Q: A tryptophan sits among the strands of this site on the target, the mRNA interferase MazF from Bacillota. The binder is a nanobody.

The target sequence is: MCKREKLINEIDRLSQEKYDGYESDKPLKMLEWYIKKFNLLNDAIKKKNQQIYRGEIYWCDLGENVGCEEVKLRPCVIIQNQKGNENAPTTIVAPITNTEINLPVAVPINRVEDSTITGTIDLGQIRVVSKGRLKGHIGNLKTGERKAVDRAILNSLGLYKYYKDNKDKSEKIRNLSNKVSNLTKLLNEITETLGVTDNSEILNVIKDLKD

The starting nanobody is: EVQLVESGGGVVQPGGSLRLSCAASGFIFSEELMYWYRQAAGIERELIASIFLEANAEYVKSVKGRFTISRDNSENTMYLQMNSLRAEDTGLYYCAKKVDPYRLTPEERRRGIYYWGQGTLVTVSS

The two are predicted to dock like this:
Amino acid sequence: MCKREKLINEIDRLSQEKYDGYESDKPLKMLEWYIKKFNLLNDAIKKKNQQIYRGEIYWCDLGENVGCEEVKLRPCVIIQNQKGNENAPTTIVAPITNTEINLPVAVPINRVEDSTITGTIDLGQIRVVSKGRLKGHIGNLKTGERKAVDRAILNSLGLYKYYKDNKDKSEKIRNLSNKVSNLTKLLNEITETLGVTDNSEILNVIKDLKD
Amino acid sequence: EVQLVESGGGVVQPGGSLRLSCAASGFIFSEELMYWYRQAAGIERELIASIFLEANAEYVKSVKGRFTISRDNSENTMYLQMNSLRAEDTGLYYCAKKVDPYRLTPEERRRGIYYWGQGTLVTVSS
Repeated sequence: MCKREKLINEIDRLSQEKYDGYESDKPLKMLEWYIKKFNLLNDAIKKKNQQIYRGEIYWCDLGENVGCEEVKLRPCVIIQNQKGNENAPTTIVAPITNTEINLPVAVPINRVEDSTITGTIDLGQIRVVSKGRLKGHIGNLKTGERKAVDRAILNSLGLYKYYKDNKDKSEKIRNLSNKVSNLTKLLNEITETLGVTDNSEILNVIKDLKD
Repeated sequence: EVQLVESGGGVVQPGGSLRLSCAASGFIFSEELMYWYRQAAGIERELIASIFLEANAEYVKSVKGRFTISRDNSENTMYLQMNSLRAEDTGLYYCAKKVDPYRLTPEERRRGIYYWGQGTLVTVSS
């Protein structure tokens, strides 16, 4: 029996088994998805250089997957950085679901009049996809939603501490900059009062006054 | 070459029903995300519904449960079934499609550029 015949027979056998925890039609859906994936091979080649932007939302064909992984054709947010989007035939997405998720890795999208986007972005389901899986362009995240997505990504990947440390350092830098500005103002007042144009002369003038 | 032609508008009493049609040509209809917009007098056009492929429909709150968007890819036609019509549903109804995003700058993609039909008038009055 050749390798192709062995594979076909095994697929037929496995598709007829029952898989606890899944819908009864899961094996049929997986076979249908497997057929669709052959067609996506061509789309992946055609779209490998497609222009995409971080924060855009596309209908994305996630297909059939394992366990609790997100499935189906659904809206997804592009979260990969723009250099990656320009230089790779793949991107990184987070799916949008209709299920309410009350977790730090989830970001609700409020529907606005100029958008068809509704639901919850699940940053717990981040995945790489071929650009070939991207179908209809839907729209873009708003600025506030993008900030919430950034925070949810950091939480999902265990990186929030670095974000917080960076914010603390930025505040410290701002405070130090204010102190430098105030000290510079004071030095300018001193040089003006002493009649000098260079800070290096201050000590010379002060020494002369003591004598 | 992209052409969108709406039809099916008319005068109807409150609580009544109408079915709008949008005949499309000049693009591969079956692959496109399609939209219905409406415009009341003195107001900007507002999105009311969208559909991707055969079954991926989205609606704004004001029409959800009353309006149903559908499409027939074999006839290149999109439909809007409007039930339980109200006076505030009166307006000019447009079908629309976005210009392909690969033709647009990032700013244009955020704003969205559309091809529009001529509109079909729906009047809800007693």

How are its variants compared?

A: Structures and binding outcomes alike come from computed models of the complex, with nothing measured. Each variant makes one swap in the baseline, the best binder so far. Residues are numbered sequentially along each chain, without an antibody numbering scheme.

Q: In the binder's CDR2 loop, Leu53 rests against target Leu73. Could swapping Leu53 to Ile weaken the interaction?

A: Yes, it likely does. The model cannot place this variant reliably, so its contacts are unknown. Isoleucine branches closer to the backbone, and the spot may prefer leucine's shape.

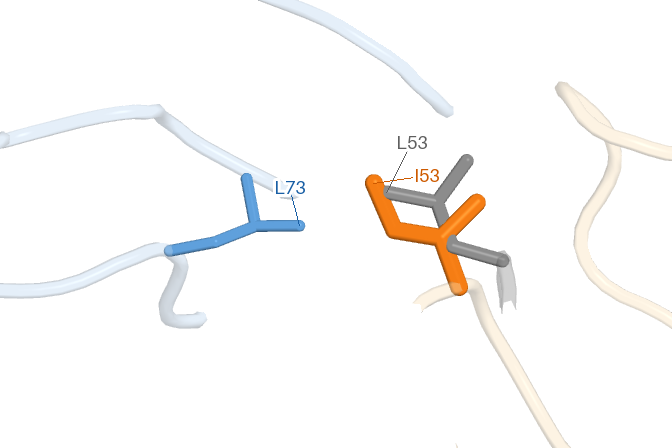
Leu53 to Ile, with the old side chain gray, the new one orange and target Leu73 blue. Each close-up shows one of several predicted models, with close polar atoms joined by dashes; the text goes by what most predictions agree on, which may be fewer bonds.

Q: Arg109 in CDR3 forms a salt bridge with target Glu56, lies against Tyr53, and hydrogen-bonds to Tyr58 and the Gln51 backbone. Suppose Arg109 goes to Trp. What happens?

A: Binding probably weakens, and no dependable pose emerges. Tryptophan lacks the positive charge and much of the hydrogen-bonding capacity that seem to suit this patch.

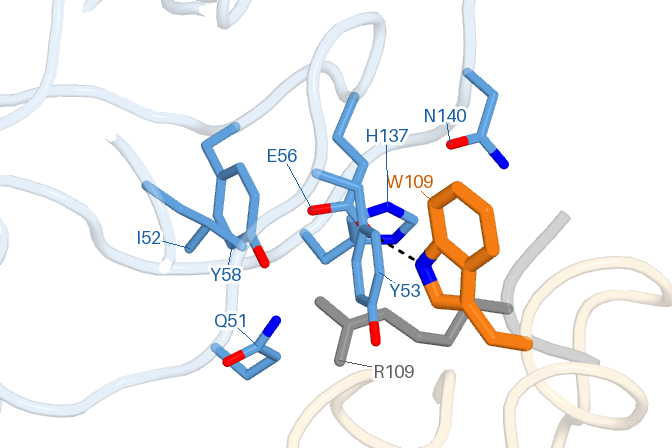
Arg109 to Trp, with target residues including Gln51, Tyr53, Glu56 and Tyr58.

Q: Tyr35 in CDR1 only grazes target His137 and Ile138. Claim: Tyr35 to Val makes a better binder. Agree or disagree?

A: Disagree; it is predicted to bind worse. Its placement is uncertain, and such light contacts do not explain the loss. The ring may support neighboring binder side chains.

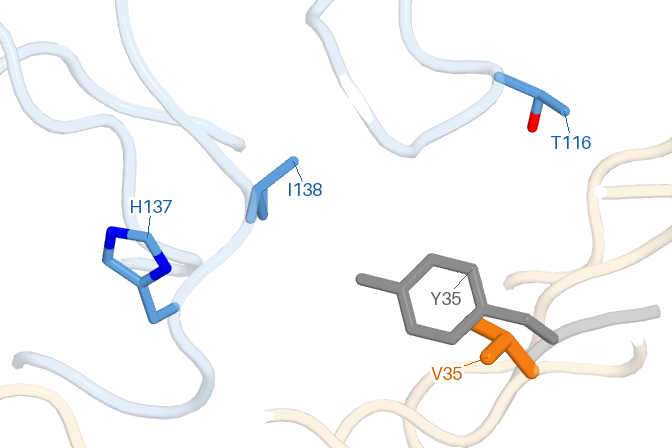
Tyr35 to Val, with target Thr116, His137 and Ile138.

Q: Phe52 in CDR2 lies across target Trp59, Leu73, Lys135 and Gly136. With Phe52 to Leu, would the binder hold on more firmly?

A: No, less firmly, by prediction. There is no trustworthy pose to inspect, but leucine's shape may fit this patch poorly even though it is hydrophobic.

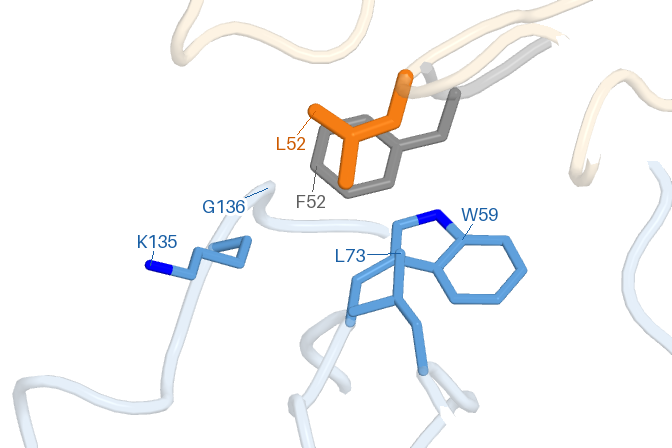
Phe52 to Leu, with target Trp59, Leu73, Lys135 and Gly136.

Q: Lys98 in CDR3 hydrogen-bonds to the backbone of target Ile138. Could Lys98 to Leu weaken binding?

A: Yes, that is the expected result. The new arrangement is unresolved, but leucine's side chain cannot donate a hydrogen bond, which plausibly accounts for the loss.

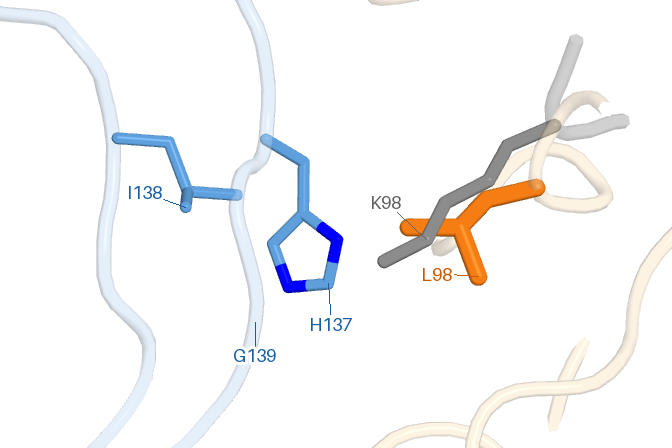
Lys98 to Leu, with target His137, Ile138 and Gly139.

Q: Suppose binder Leu53, the partner of target Leu73, goes to Phe. How does binding respond?

A: It probably weakens, and the model gives no convincing placement. Since isoleucine also falls short, this position seems to depend on shape as well as hydrophobicity.

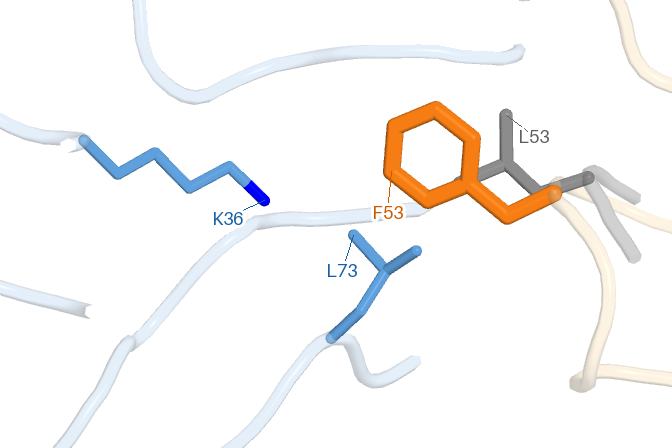
Leu53 to Phe, with target Lys36 and Leu73.

Q: Ser50 in CDR2 brushes target Thr116. Claim: Ser50 to Gly improves on the baseline. Do you agree?

A: No; modelled binding is worse, with no clear pose. Glycine removes the side chain and frees the backbone, which might loosen the base of CDR2.

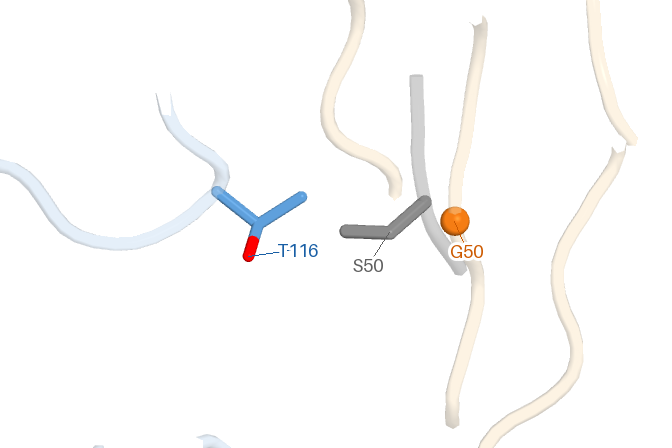
Ser50 to Gly, with target Thr116.

Q: Arg103 in CDR3 has no consistent contact with the target. Would Arg103 to Gly give a firmer hold?

A: Yes, the predicted hold is firmer, and this becomes the baseline. Gly103 lightly touches target Gln51, while Val60 in the binder's framework gains contact with target Asp114 and Ser115. Less bulk or more backbone freedom may let the nanobody settle better.

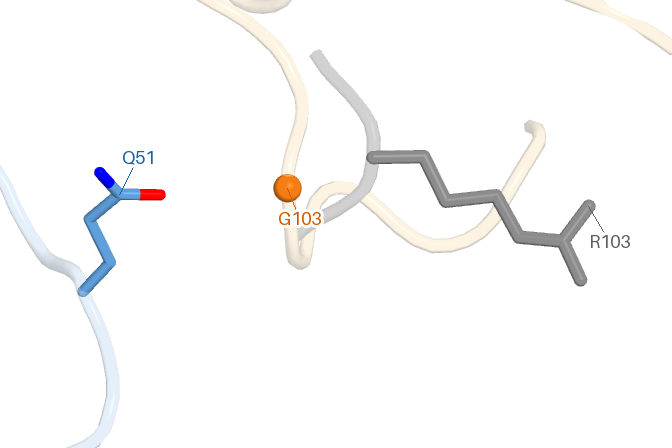
Arg103 to Gly, with target Gln51.

Q: Leu33 in CDR1 leans on target Ile138. Could Leu33 to Phe weaken the interaction?

A: Yes, it likely weakens it greatly. No reliable arrangement is found, though a rigid ring could be too bulky for the space leucine occupies.

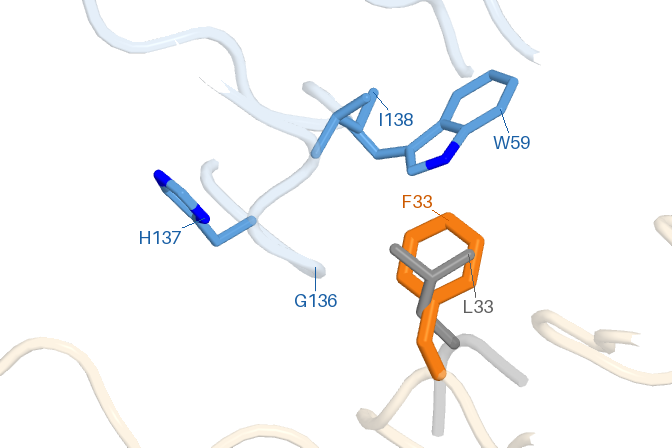
Leu33 to Phe, with target Trp59, Gly136, His137 and Ile138.

Q: Tyr102 in CDR3 has no regular partner on the target. Suppose Tyr102 goes to Asn. What follows?

A: Binding likely improves, and the swap joins Gly103 in the baseline. Asn102 hydrogen-bonds to the backbone of target Gln51. The shorter polar residue apparently fits where it can make a bond that tyrosine does not.

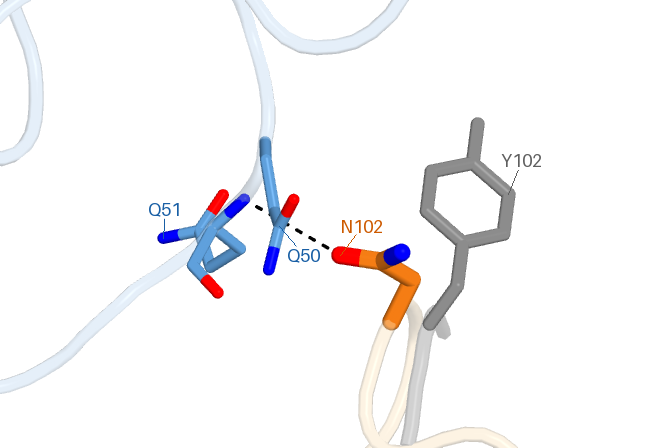
Tyr102 to Asn, with target Gln50 and Gln51.

Q: The binder's Tyr59, in CDR2, skims target Thr116. Claim: Tyr59 to Lys beats the baseline. Agree or disagree?

A: Disagree; it should bind worse. Lysine finds no lasting target contact, although binder Leu53 regains a contact with target Leu73 that has lapsed in the baseline. The tyrosine ring may help brace this edge of the binder.

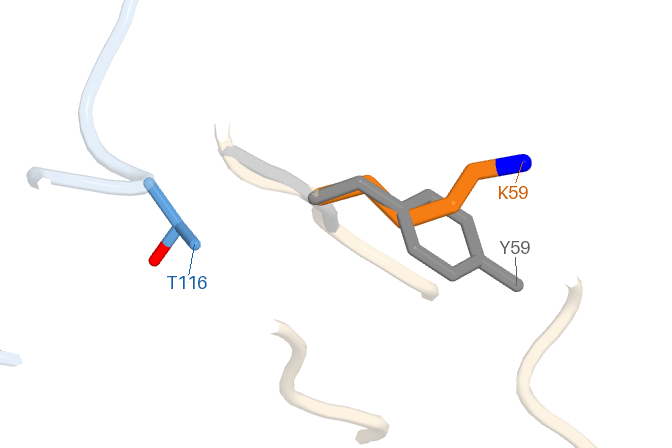
Tyr59 to Lys, with target Thr116.

Q: Binder Tyr35 has only glancing contact with target His137 and Ile138. Would Tyr35 to Ile hold the target more firmly?

A: No, far less firmly in the prediction. Ile35 makes no consistent target contact, and binder Leu33 loses target Ile138. Binder Leu47 gains target Asp114 and Ser115, and binder Leu53 gains target Leu73, without making up the loss. With valine also worse, I infer that tyrosine helps position its neighbors.

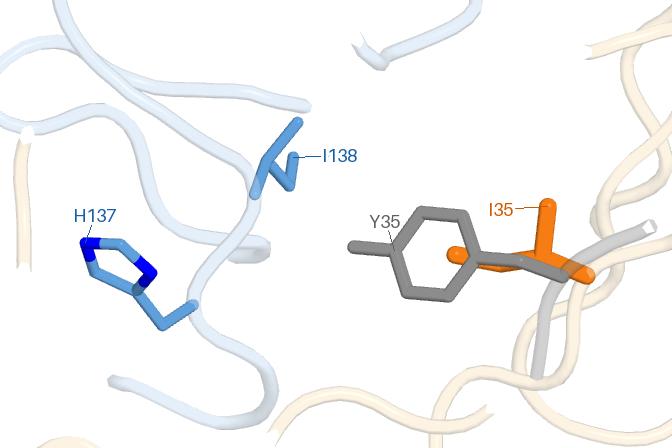
Tyr35 to Ile, with target His137 and Ile138.

Q: Could changing binder Leu33 to Tyr, where it meets target Ile138, weaken binding?

A: Yes, it probably does. Tyr33 reaches target Trp59, His137 and Ile138, so touching more of the target need not mean fitting better. As with phenylalanine, the ring may crowd the interface.

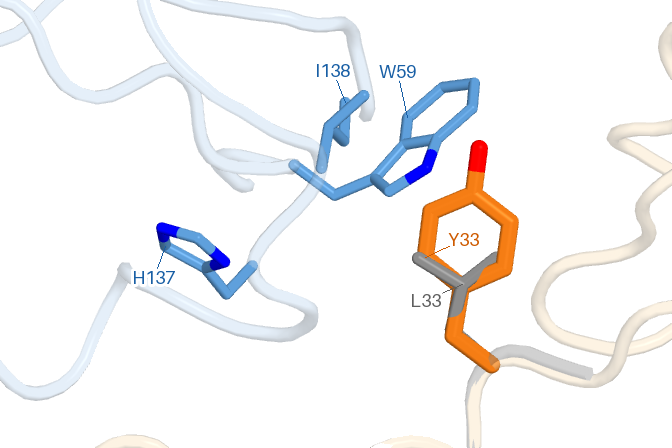
Leu33 to Tyr, with target Trp59, His137 and Ile138.

Q: Arg110 in CDR3 rests on target Asn140. Suppose Arg110 goes to Asn. What happens to binding?

A: Probably little changes, so the baseline keeps arginine. Asn110 only just reaches target Asn140, suggesting that close packing here contributes little.

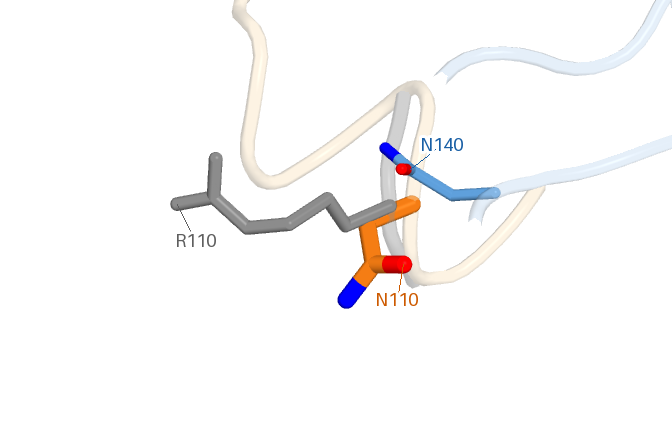
Arg110 to Asn, with target Asn140.

Q: Binder Ser50 makes slight contact with target Thr116. Claim: Ser50 to Thr binds better. Do you agree?

A: No; it is predicted to be about equal, and serine stays. Threonine touches target Thr116 just as lightly, while binder Leu53 picks up target Leu73. Given the glycine result, a small hydroxyl-bearing side chain seems to suit this position.

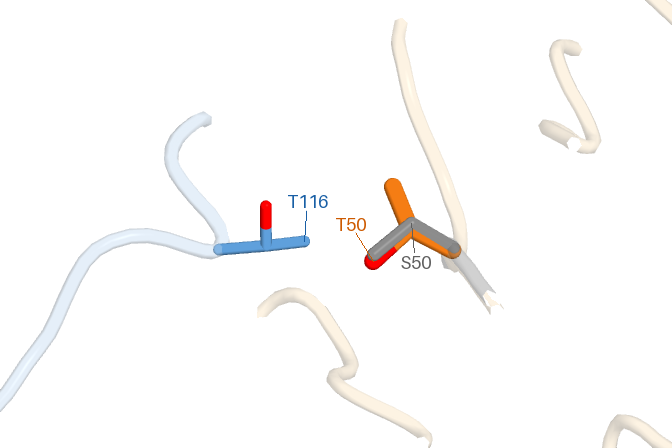
Ser50 to Thr, with target Thr116.

Q: Binder Phe52 covers target Trp59, Leu73, Lys135 and Gly136. Would Phe52 to Ile give a firmer grip?

A: Yes, a firmer grip is expected, and the swap enters the baseline. Ile52 keeps target Trp59 and Lys135, while binder Leu33 gains target Trp59 and Gly136, and binder Leu53 meets target Leu73. The compact branched side chain may let its neighbors close in. Leucine's poorer result here comes from an earlier baseline, so either shape or context could explain the difference.

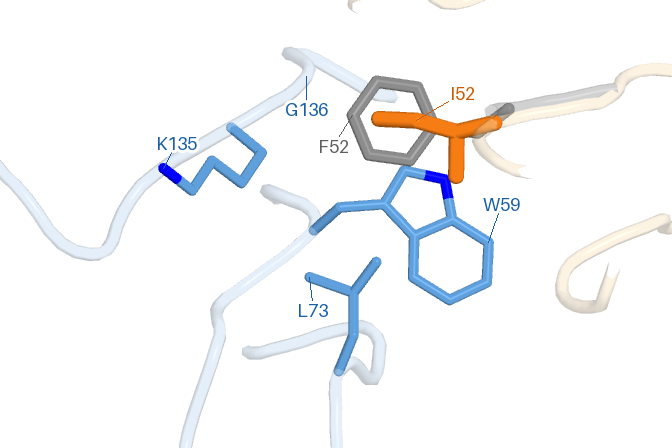
Phe52 to Ile, with target Trp59, Leu73, Lys135 and Gly136.

Q: Pro106 in CDR3 sits against target Tyr53. Could Pro106 to Met weaken the interaction?

A: Unlikely; it should stay similar, and proline remains. Methionine meets the same ring, so either nonpolar side chain appears adequate.

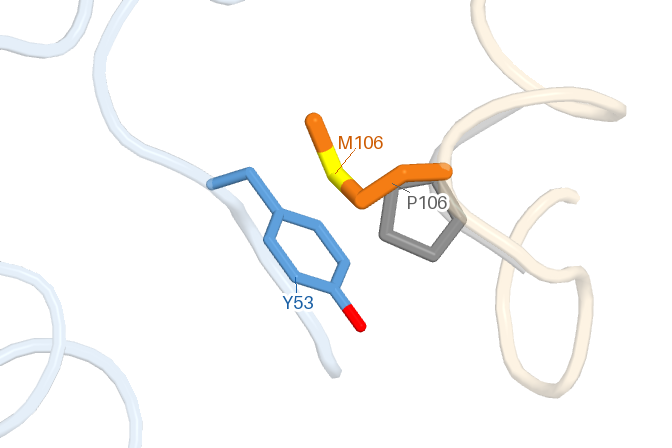
Pro106 to Met, with target Tyr53.

Q: Binder Leu33 now contacts target Trp59, Gly136 and Ile138. Suppose Leu33 goes to Met. How does it fare?

A: Binding probably weakens. Met33 keeps only target Trp59. Binder Asn56 loses that tryptophan and binder Val60 loses target Asp114, though binder Leu47 gains target Ser115. Leucine's branched tip seems to fill this space better than either a flexible chain or a ring.

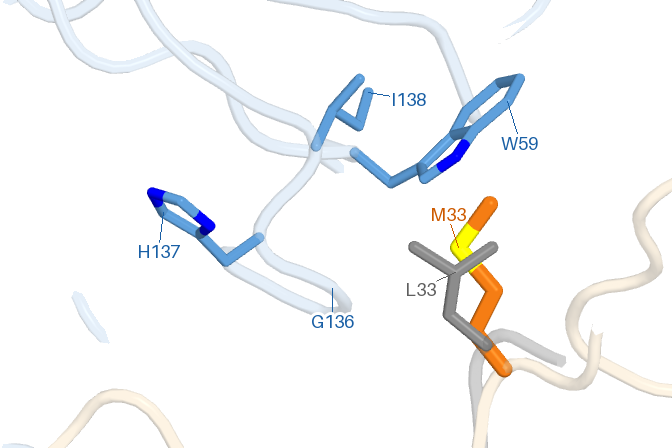
Leu33 to Met, with target Trp59, Gly136, His137 and Ile138.

Q: Which design comes out best overall?

A: The one carrying Arg103 to Gly, Tyr102 to Asn and Phe52 to Ile. Its predicted binding is far better than the starting nanobody's, with moderate confidence in the modelled interface.

Its sequence is: EVQLVESGGGVVQPGGSLRLSCAASGFIFSEELMYWYRQAAGIERELIASIILEANAEYVKSVKGRFTISRDNSENTMYLQMNSLRAEDTGLYYCAKKVDPNGLTPEERRRGIYYWGQGTLVTVSS

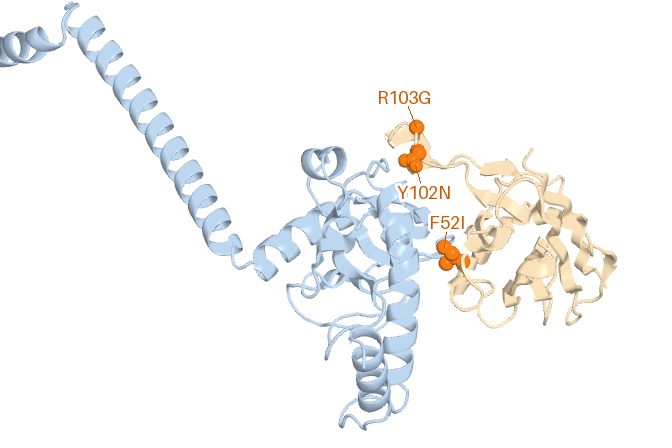
The whole final complex, with the target pale blue, the binder pale orange and the side chains that differ from the start as orange spheres.

Q: What does this target want from a binder?

A: The predictions favor closely fitted, branched aliphatic side chains on the target's strand surface around Trp59, Leu73 and Ile138: leucine at binder positions 33 and 53, and isoleucine at 52. Binder Asn56 and Glu58 also meet the tryptophan, while framework Leu47 and Val60 cover the target loop from Asp114 to Thr116.

In CDR3, they favor well-placed polar groups. Lys98 bonds to the backbone of target His137 and Ile138, and Arg109 pairs with target Glu56 amid hydrogen bonds. The smaller residues Asn102 and Gly103 both hydrogen-bond to target Gln51 in the final model, the glycine through its backbone.

The binder appears to tolerate threonine at 50, methionine at 106 and asparagine at 110. The predictions argue against rings or methionine at 33, isoleucine or phenylalanine at 53, glycine at 50, and hydrophobic replacements for Lys98 or Arg109. They also favor keeping binder Tyr35 and Tyr59, however little those residues touch the target.